# Reading a minibinder's interface with Rof

The target is the transcriptional antiterminator Rof from Shewanella: MSTYKILDCGIHDHLELACIRSYPLSLELKDQKSVTGTPLNIETRQDKSEYLILQQELETISIRLDQIIAFTPLTQNASFGRIIVK

The starting design is a 72-residue minibinder: GMSLAEIVERFRLIAERLEPSGGEPLEIVRAAVEEPRQGLRYFRLLKRAKDEMPASAFEEFRDLAVAVHEMQ

Co-folded model of the target and the binder:
């Protein structure tokens, strides 16, 4: 069994929708960190790990999906609220 | 709003558009015709082959996948 746990399909779909609709997100990460930004895309890299590409004011950052504890859209237009990944 | 049957027909038309070029995009779109409620999952796969299909077909697939997701 792989130690890199892929996200549940429903959770992946919410992240994908956020990218398509450009919903700004607040992300709760492991190590008690949090970040905000607008998701641009979910990329699968050579090792099959998936990364969320997040636009911040001056830079883009990449967050591996298995580091995300929860995410919350910062707009009331979103069709979902805070999602706990686990 | 658009019905599931209408969305499936639109996926089918995209597949027809892709038949001359074939390849992974065609295979993915055909899978979506059979499992339309999985549209966003197939969209994630299609992004990996984005450069192998017309941009307009890619964008239409994306919009249909969103529509399916939002009706659920």
């Amino acid at each position: 069994m792989s130690t890199y746990k892929i996200l549940d399909c429903g959770i992946h779909d919410h992240l994908e929708l956020a990218c398509i609709r450009s919903y700004p997100l607040s992300l709760e990460l492991k190590d008690q960190k949090s970040v905000t930004g607008t998701p641009l895309n979910i990329e699968t890299r050579q090792d099959k790990s998936e990364y969320l590409i997040l636009q911040q004011e001056l830079e883009t950052i990449s967050i591996r999906l298995d580091q995300i504890i929860a995410f919350t859209p910062l707009t009331q237009n979103a069709s979902f609220g805070r999602i706990i990944v686990k | 709003g658009m019905s599931l049957a209408e969305i499936v027909e639109r996926f089918r038309l995209i597949a027809e558009r892709l038949e001359p070029s074939g390849g992974e995009p065609l295979e993915i779109v055909r899978a979506a015709v059979e499992e339309p409620r999985q549209g966003l999952r197939y969209f994630r796969l299609l992004k990996r082959a984005k450069d192998e299909m017309p941009a307009s077909a890619f964008e239409e697939f994306r919009d249909l996948a969103v529509a399916v997701h939002e009706m659920q």

The site on Rof is mostly helical, with charged D13, E16 and R21, histidines H12 and H14, and nonpolar L17 and I20. N41 and I42 lie on a strand nearby. The binder faces this surface with helices 3 and 4, and every substitution below is in the binder. All structures and changes in binding are computed, and none has been measured.

## Helices 3 and 4 against Rof's helical face

Q: What does F43I, in helix 3, do to the starting design?

A: It is expected to hurt. Binder F43 rests against target E16 and I20, whereas the isoleucine variant cannot be placed reliably on Rof. A flat ring probably covers this surface better than a shorter, branched side chain.

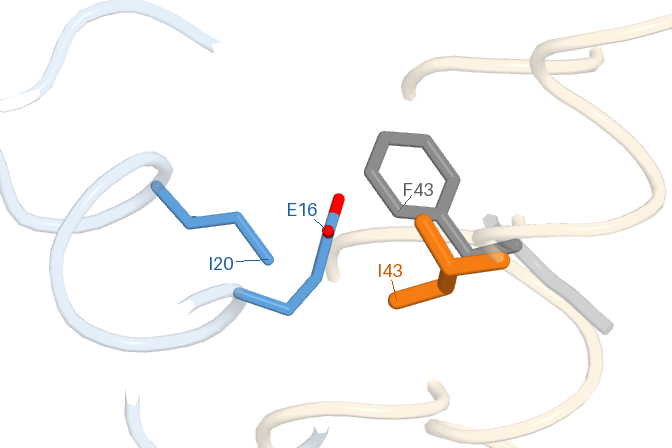
F43I is shown with target E16 and I20, the old side chain in gray, the new in orange and target residues in blue. Here and below, any dashes link polar atoms that lie close in one sampled model; the text goes by what most predictions agree on, which may be fewer bonds.

Q: How does L40D, in the same helix, fare?

A: It is predicted to be severely damaging. Binder L40 lies against target D13, and with aspartate there, no trustworthy pose emerges. Losing a nonpolar contact while bringing two negative charges together is a likely cause.

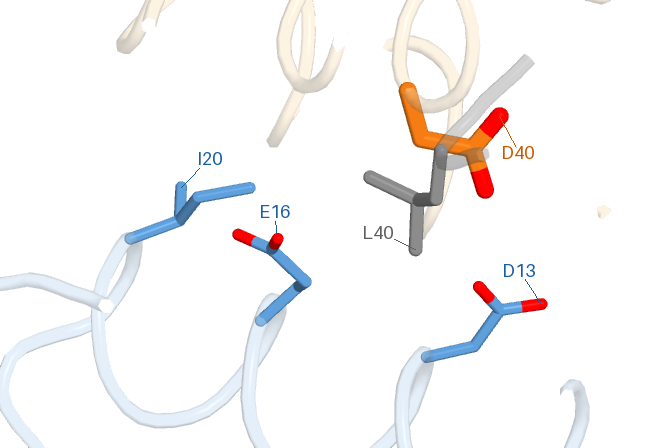
L40D is shown with target D13, E16 and I20.

Q: What happens with H69F, in helix 4?

A: This substitution is predicted to stabilize the complex. The binder's histidine touches only target D13, while phenylalanine also reaches H14 and L17. The larger, nonpolar ring seems to suit a patch formed by leucine and the flanks of polar side chains. This variant becomes the best design so far.

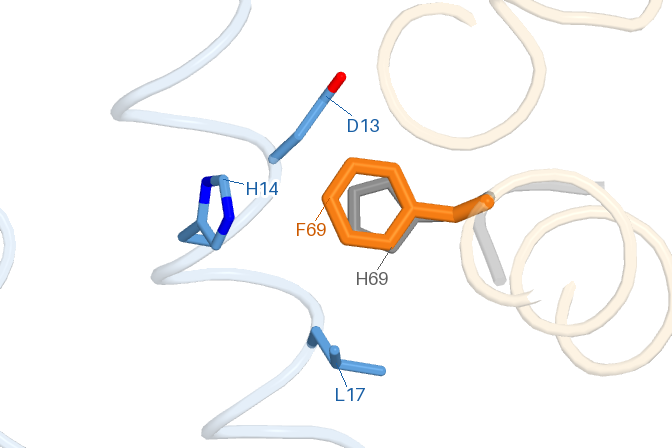
H69F is shown with target D13, H14 and L17.

Q: What comes of adding E6Q in helix 1 and V66A in helix 4?

A: The pair is expected to help. Binder residue 6 has no lasting contact with Rof in either form. V66 touches target L17 and I20, and alanine keeps only I20. Meanwhile, binder E70 gains contact with L17, and binder R44 gains a hydrogen bond to target H12. A smaller residue 66 may let the helices settle closer, but neither substitution is tested alone. Both join H69F in the best design so far.

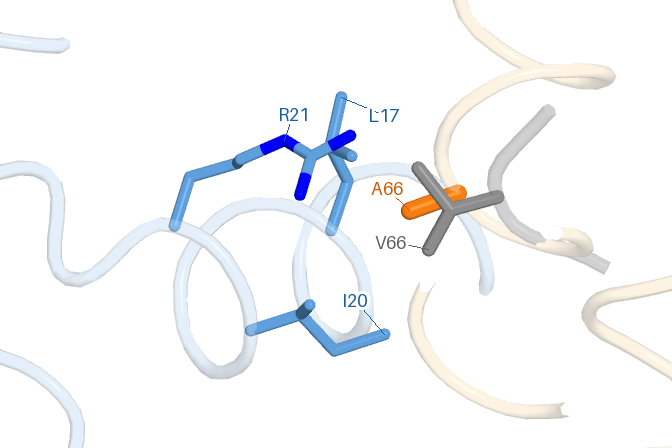
V66A is shown with target L17, I20 and R21.

Q: What about A67D with F69N, both in helix 4?

A: Together they are predicted to destabilize the complex greatly. Binder A67 only grazes target R21, and aspartate makes a salt bridge with it. However, asparagine at 69 merely brushes target D13 and L17, giving up the ring's broad contact with those residues and H14. The lost packing may outweigh the new charge pair, although the two effects cannot be separated.

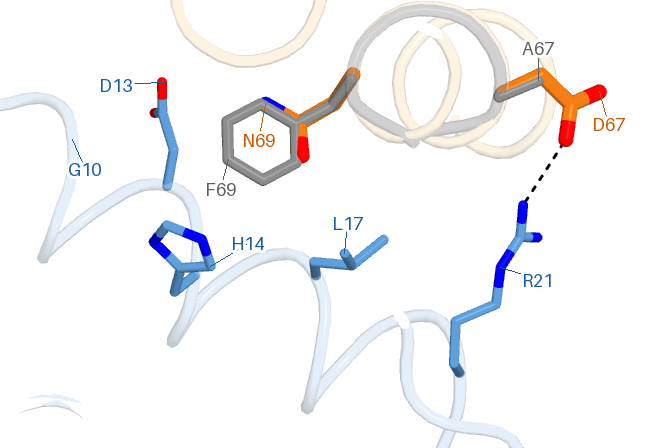
F69N and A67D are shown with target G10, D13, H14, L17 and R21.

## The binder's framework and the patch at target H14

Q: How does the best design so far respond to L45E, in helix 3?

A: The change is predicted to be tolerated, with no real gain. Neither leucine nor glutamate keeps contact with Rof, which may explain why the added charge matters little. It is not carried forward.

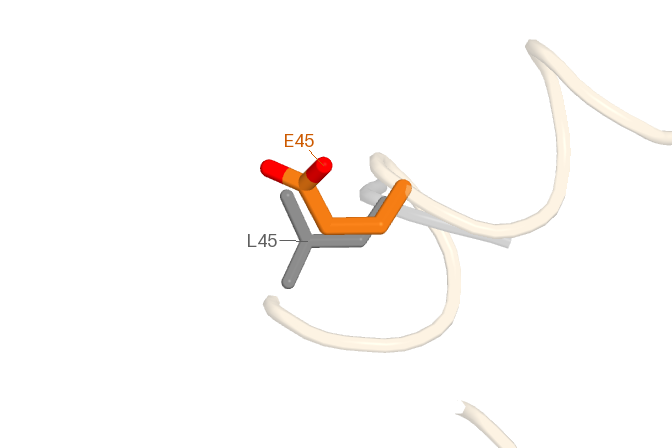
L45E is shown with no target residue close enough to draw.

Q: And if L45E is combined with Q38Y, in a binder loop?

A: Predicted binding is essentially unchanged. Neither position engages Rof steadily before or after, so the tyrosine ring adds no dependable packing. The pair is set aside.

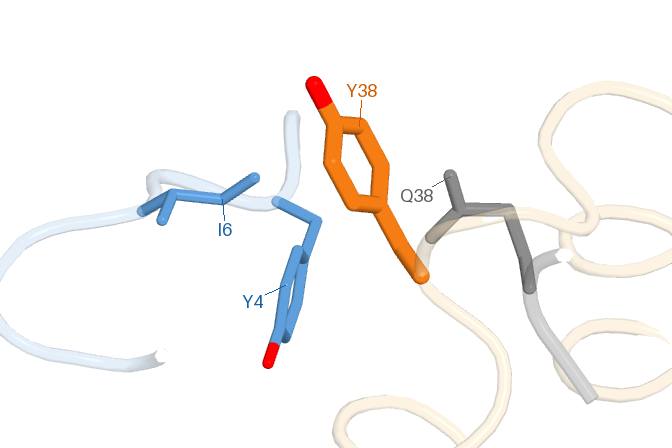
Q38Y is shown with target Y4 and I6.

Q: What does Q38Y do alone?

A: It is expected to hurt badly. Binder Q38 has no lasting contact to lose, yet the tyrosine variant has no dependable placement on Rof. The contacts do not explain why this differs from the pairing with L45E.

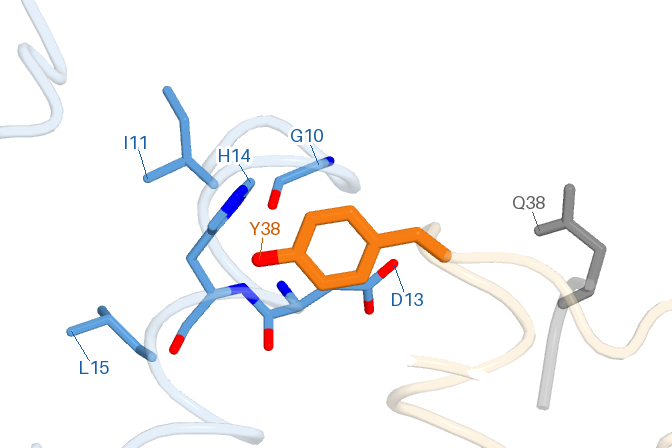
Q38Y is shown on the earlier design's pose, with target G10, I11, D13, H14 and L15.

Q: What is the effect of F69Y, in helix 4?

A: It is predicted to be damaging. Tyrosine still lies against target D13 and L17, but trades phenylalanine's packing against H14 for a hydrogen bond. A hydroxyl must shed water to enter an interface, and this bond may not repay that cost. Along with histidine and asparagine, it suggests that the patch prefers a nonpolar ring. F69 stays.

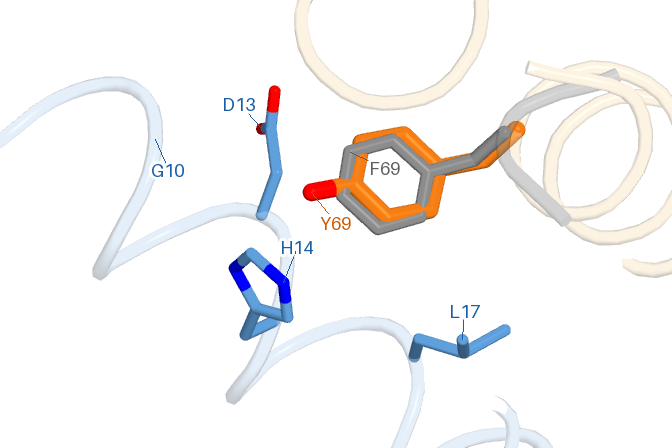
F69Y is shown with target G10, D13, H14 and L17.

Q: How does Q38Y fare alongside L13G, in helix 1?

A: This pair is predicted to be tolerated, leaving binding about level. Neither binder position holds a contact with Rof, before or after. Glycine often weakens helices, but no cost shows here, and why Q38Y fares poorly only when alone remains unexplained. Neither is kept.

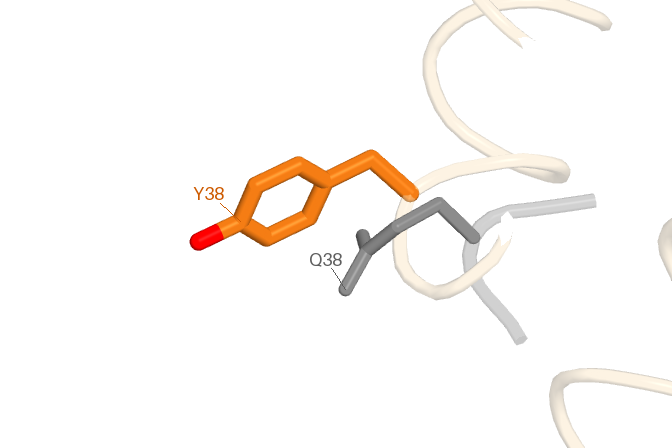
Q38Y is shown with no target residue near enough to include.

Q: What follows from S21V, in helix 1, together with L45E?

A: The pair is expected to make little difference. Serine and valine at binder position 21 both lack steady contact with Rof, as do both residues at 45. The best design so far stands.

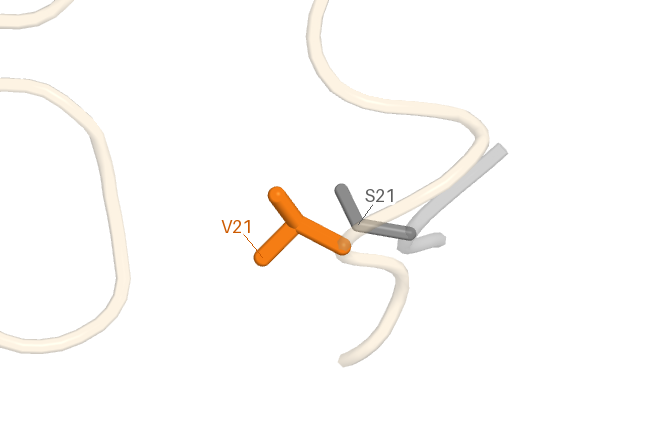
S21V is shown with no target residue within drawing range.

Q: What does V33A, in helix 2, do?

A: A large destabilization of the complex is predicted. Binder V33 has no regular contact with Rof, yet the alanine variant gives no reliable pose. Valine may support the binder's own fold, but the interface contacts offer no explanation.

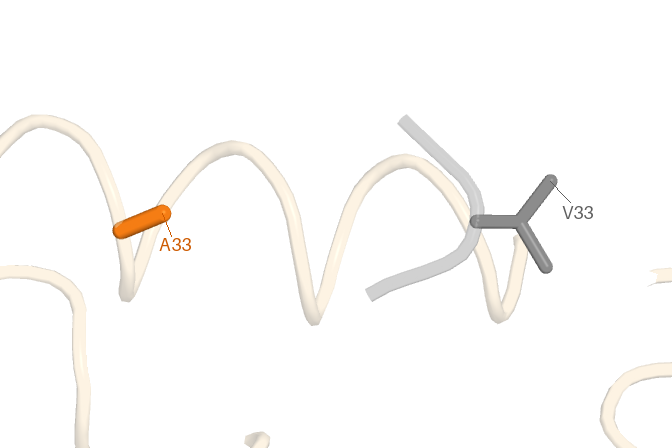
V33A is shown on the earlier design's pose, with no target residue close enough to draw.

## Around target E16, I20 and R21

Q: What does F43I do now that E6Q, V66A and H69F are present?

A: It is again expected to hurt. Isoleucine keeps the contact with target E16 but loses I20, and binder R44 also stops resting against E16. This supports the inference that phenylalanine's reach lets one side chain span both target residues.

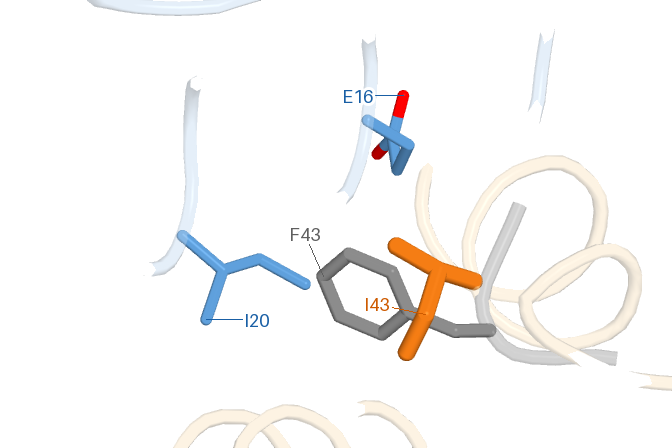
F43I is shown with target E16 and I20.

Q: How does D63Q, in helix 4, turn out?

A: It is predicted to be very damaging. Binder D63 only skims target I20 and R21, and glutamine holds no steady contact. The binder shifts on Rof, and its R44 loses packing against target E16. Aspartate's negative charge near R21 may help orient the helix, even without a salt bridge.

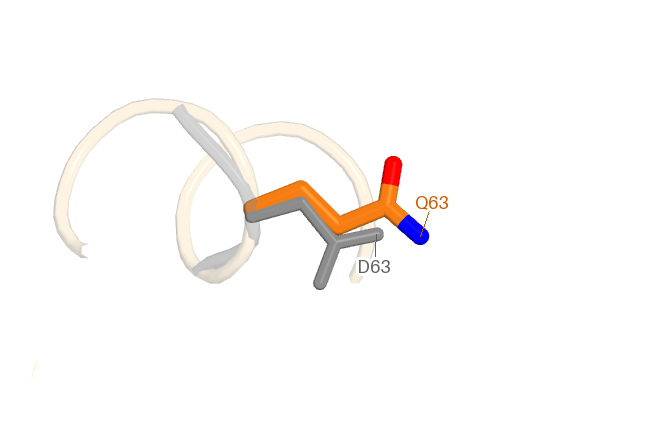
D63Q is shown with the old binder laid onto the new pose and no target residue close enough to draw.

Q: What happens with K47G, in helix 3?

A: The substitution is predicted to destabilize the complex. Binder K47 forms a salt bridge with target E16 and hydrogen bonds to N41 and the backbone of I42. Glycine loses all of these, and binder R44's hydrogen bond to target H12 disappears too. Lysine's length and positive tip appear well suited to linking Rof's helix and strand.

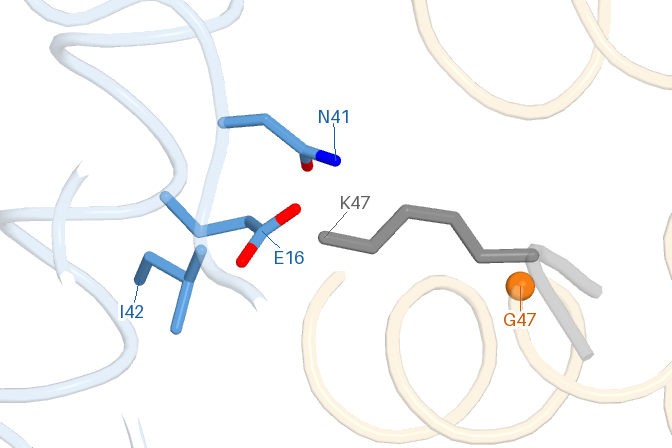
K47G is shown with target E16, N41 and I42.

Q: What about A67R, in helix 4?

A: It is expected to hurt a great deal. Binder A67 sits at the fringe of target R21, and with arginine the pose becomes uncertain. Like charges may repel, but the variant containing A67D also fares poorly, so limited room is another possibility.

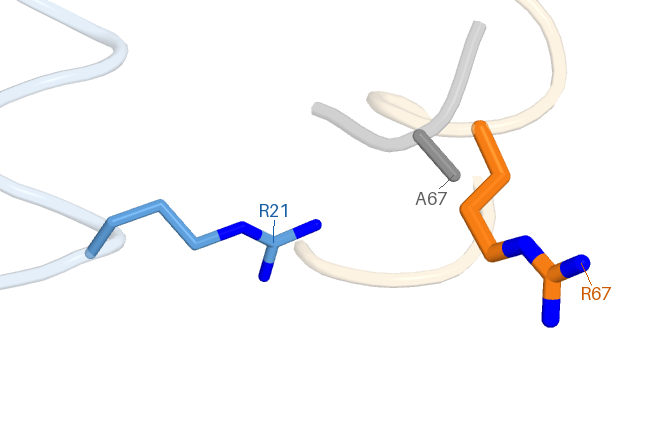
A67R is shown on the earlier design's pose, with target R21.

Q: How does E70Y, also in helix 4, fare?

A: Heavy damage to binding is predicted. Binder E70 lies against target L17 and forms a salt bridge with R21, while the tyrosine variant has no convincing placement. A bulky, neutral ring cannot replace that charge pair, which probably contributes to the result.

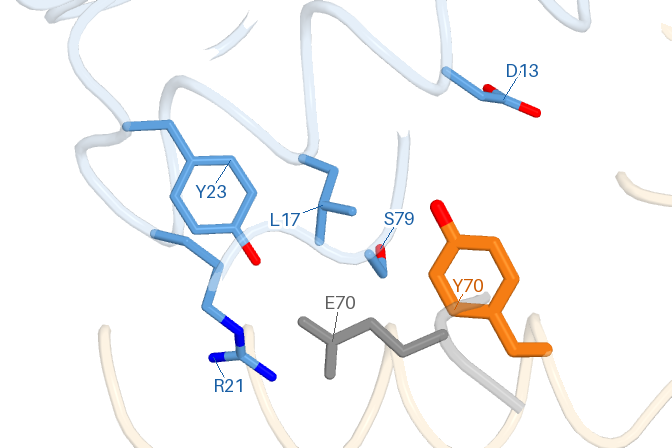
E70Y is shown on the earlier design's pose, with target D13, L17, R21, Y23 and S79.

## The whole interface

The best design overall carries E6Q, V66A and H69F: GMSLAQIVERFRLIAERLEPSGGEPLEIVRAAVEEPRQGLRYFRLLKRAKDEMPASAFEEFRDLAAAVFEMQ

Together, these substitutions are predicted to be highly advantageous relative to the start, and the interface is modelled with confidence.

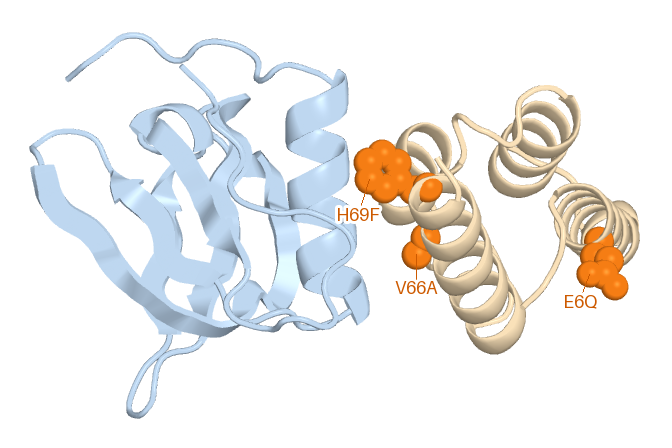
The final complex has the target in pale blue, the binder in pale orange and the side chains that differ from the start as orange spheres.

## What Rof wants from a binder

The predictions favor nonpolar coverage of Rof's helical face. Binder F69 spans target D13, H14 and L17, binder F43 spans E16 and I20, and binder L40 rests against D13. Binder A66 and R62 also meet target I20, though alanine's advantage is seen only together with E6Q, and R62 is never varied.

They also favor complementary charges around that packing. Binder K47 pairs with target E16 and reaches N41 and I42, while binder E70 pairs with R21. Binder R44, also never varied, pairs with target D13 and hydrogen bonds to H12.

The predictions argue against acid at binder position 40, a polar group at 69, smaller side chains at 43 or 47, arginine at 67 and tyrosine at 70. They favor keeping binder D63 and V33 despite little or no direct contact, and give no reason to add Q38Y. In these models, a new hydrogen bond or salt bridge does not make up for the packing lost alongside it.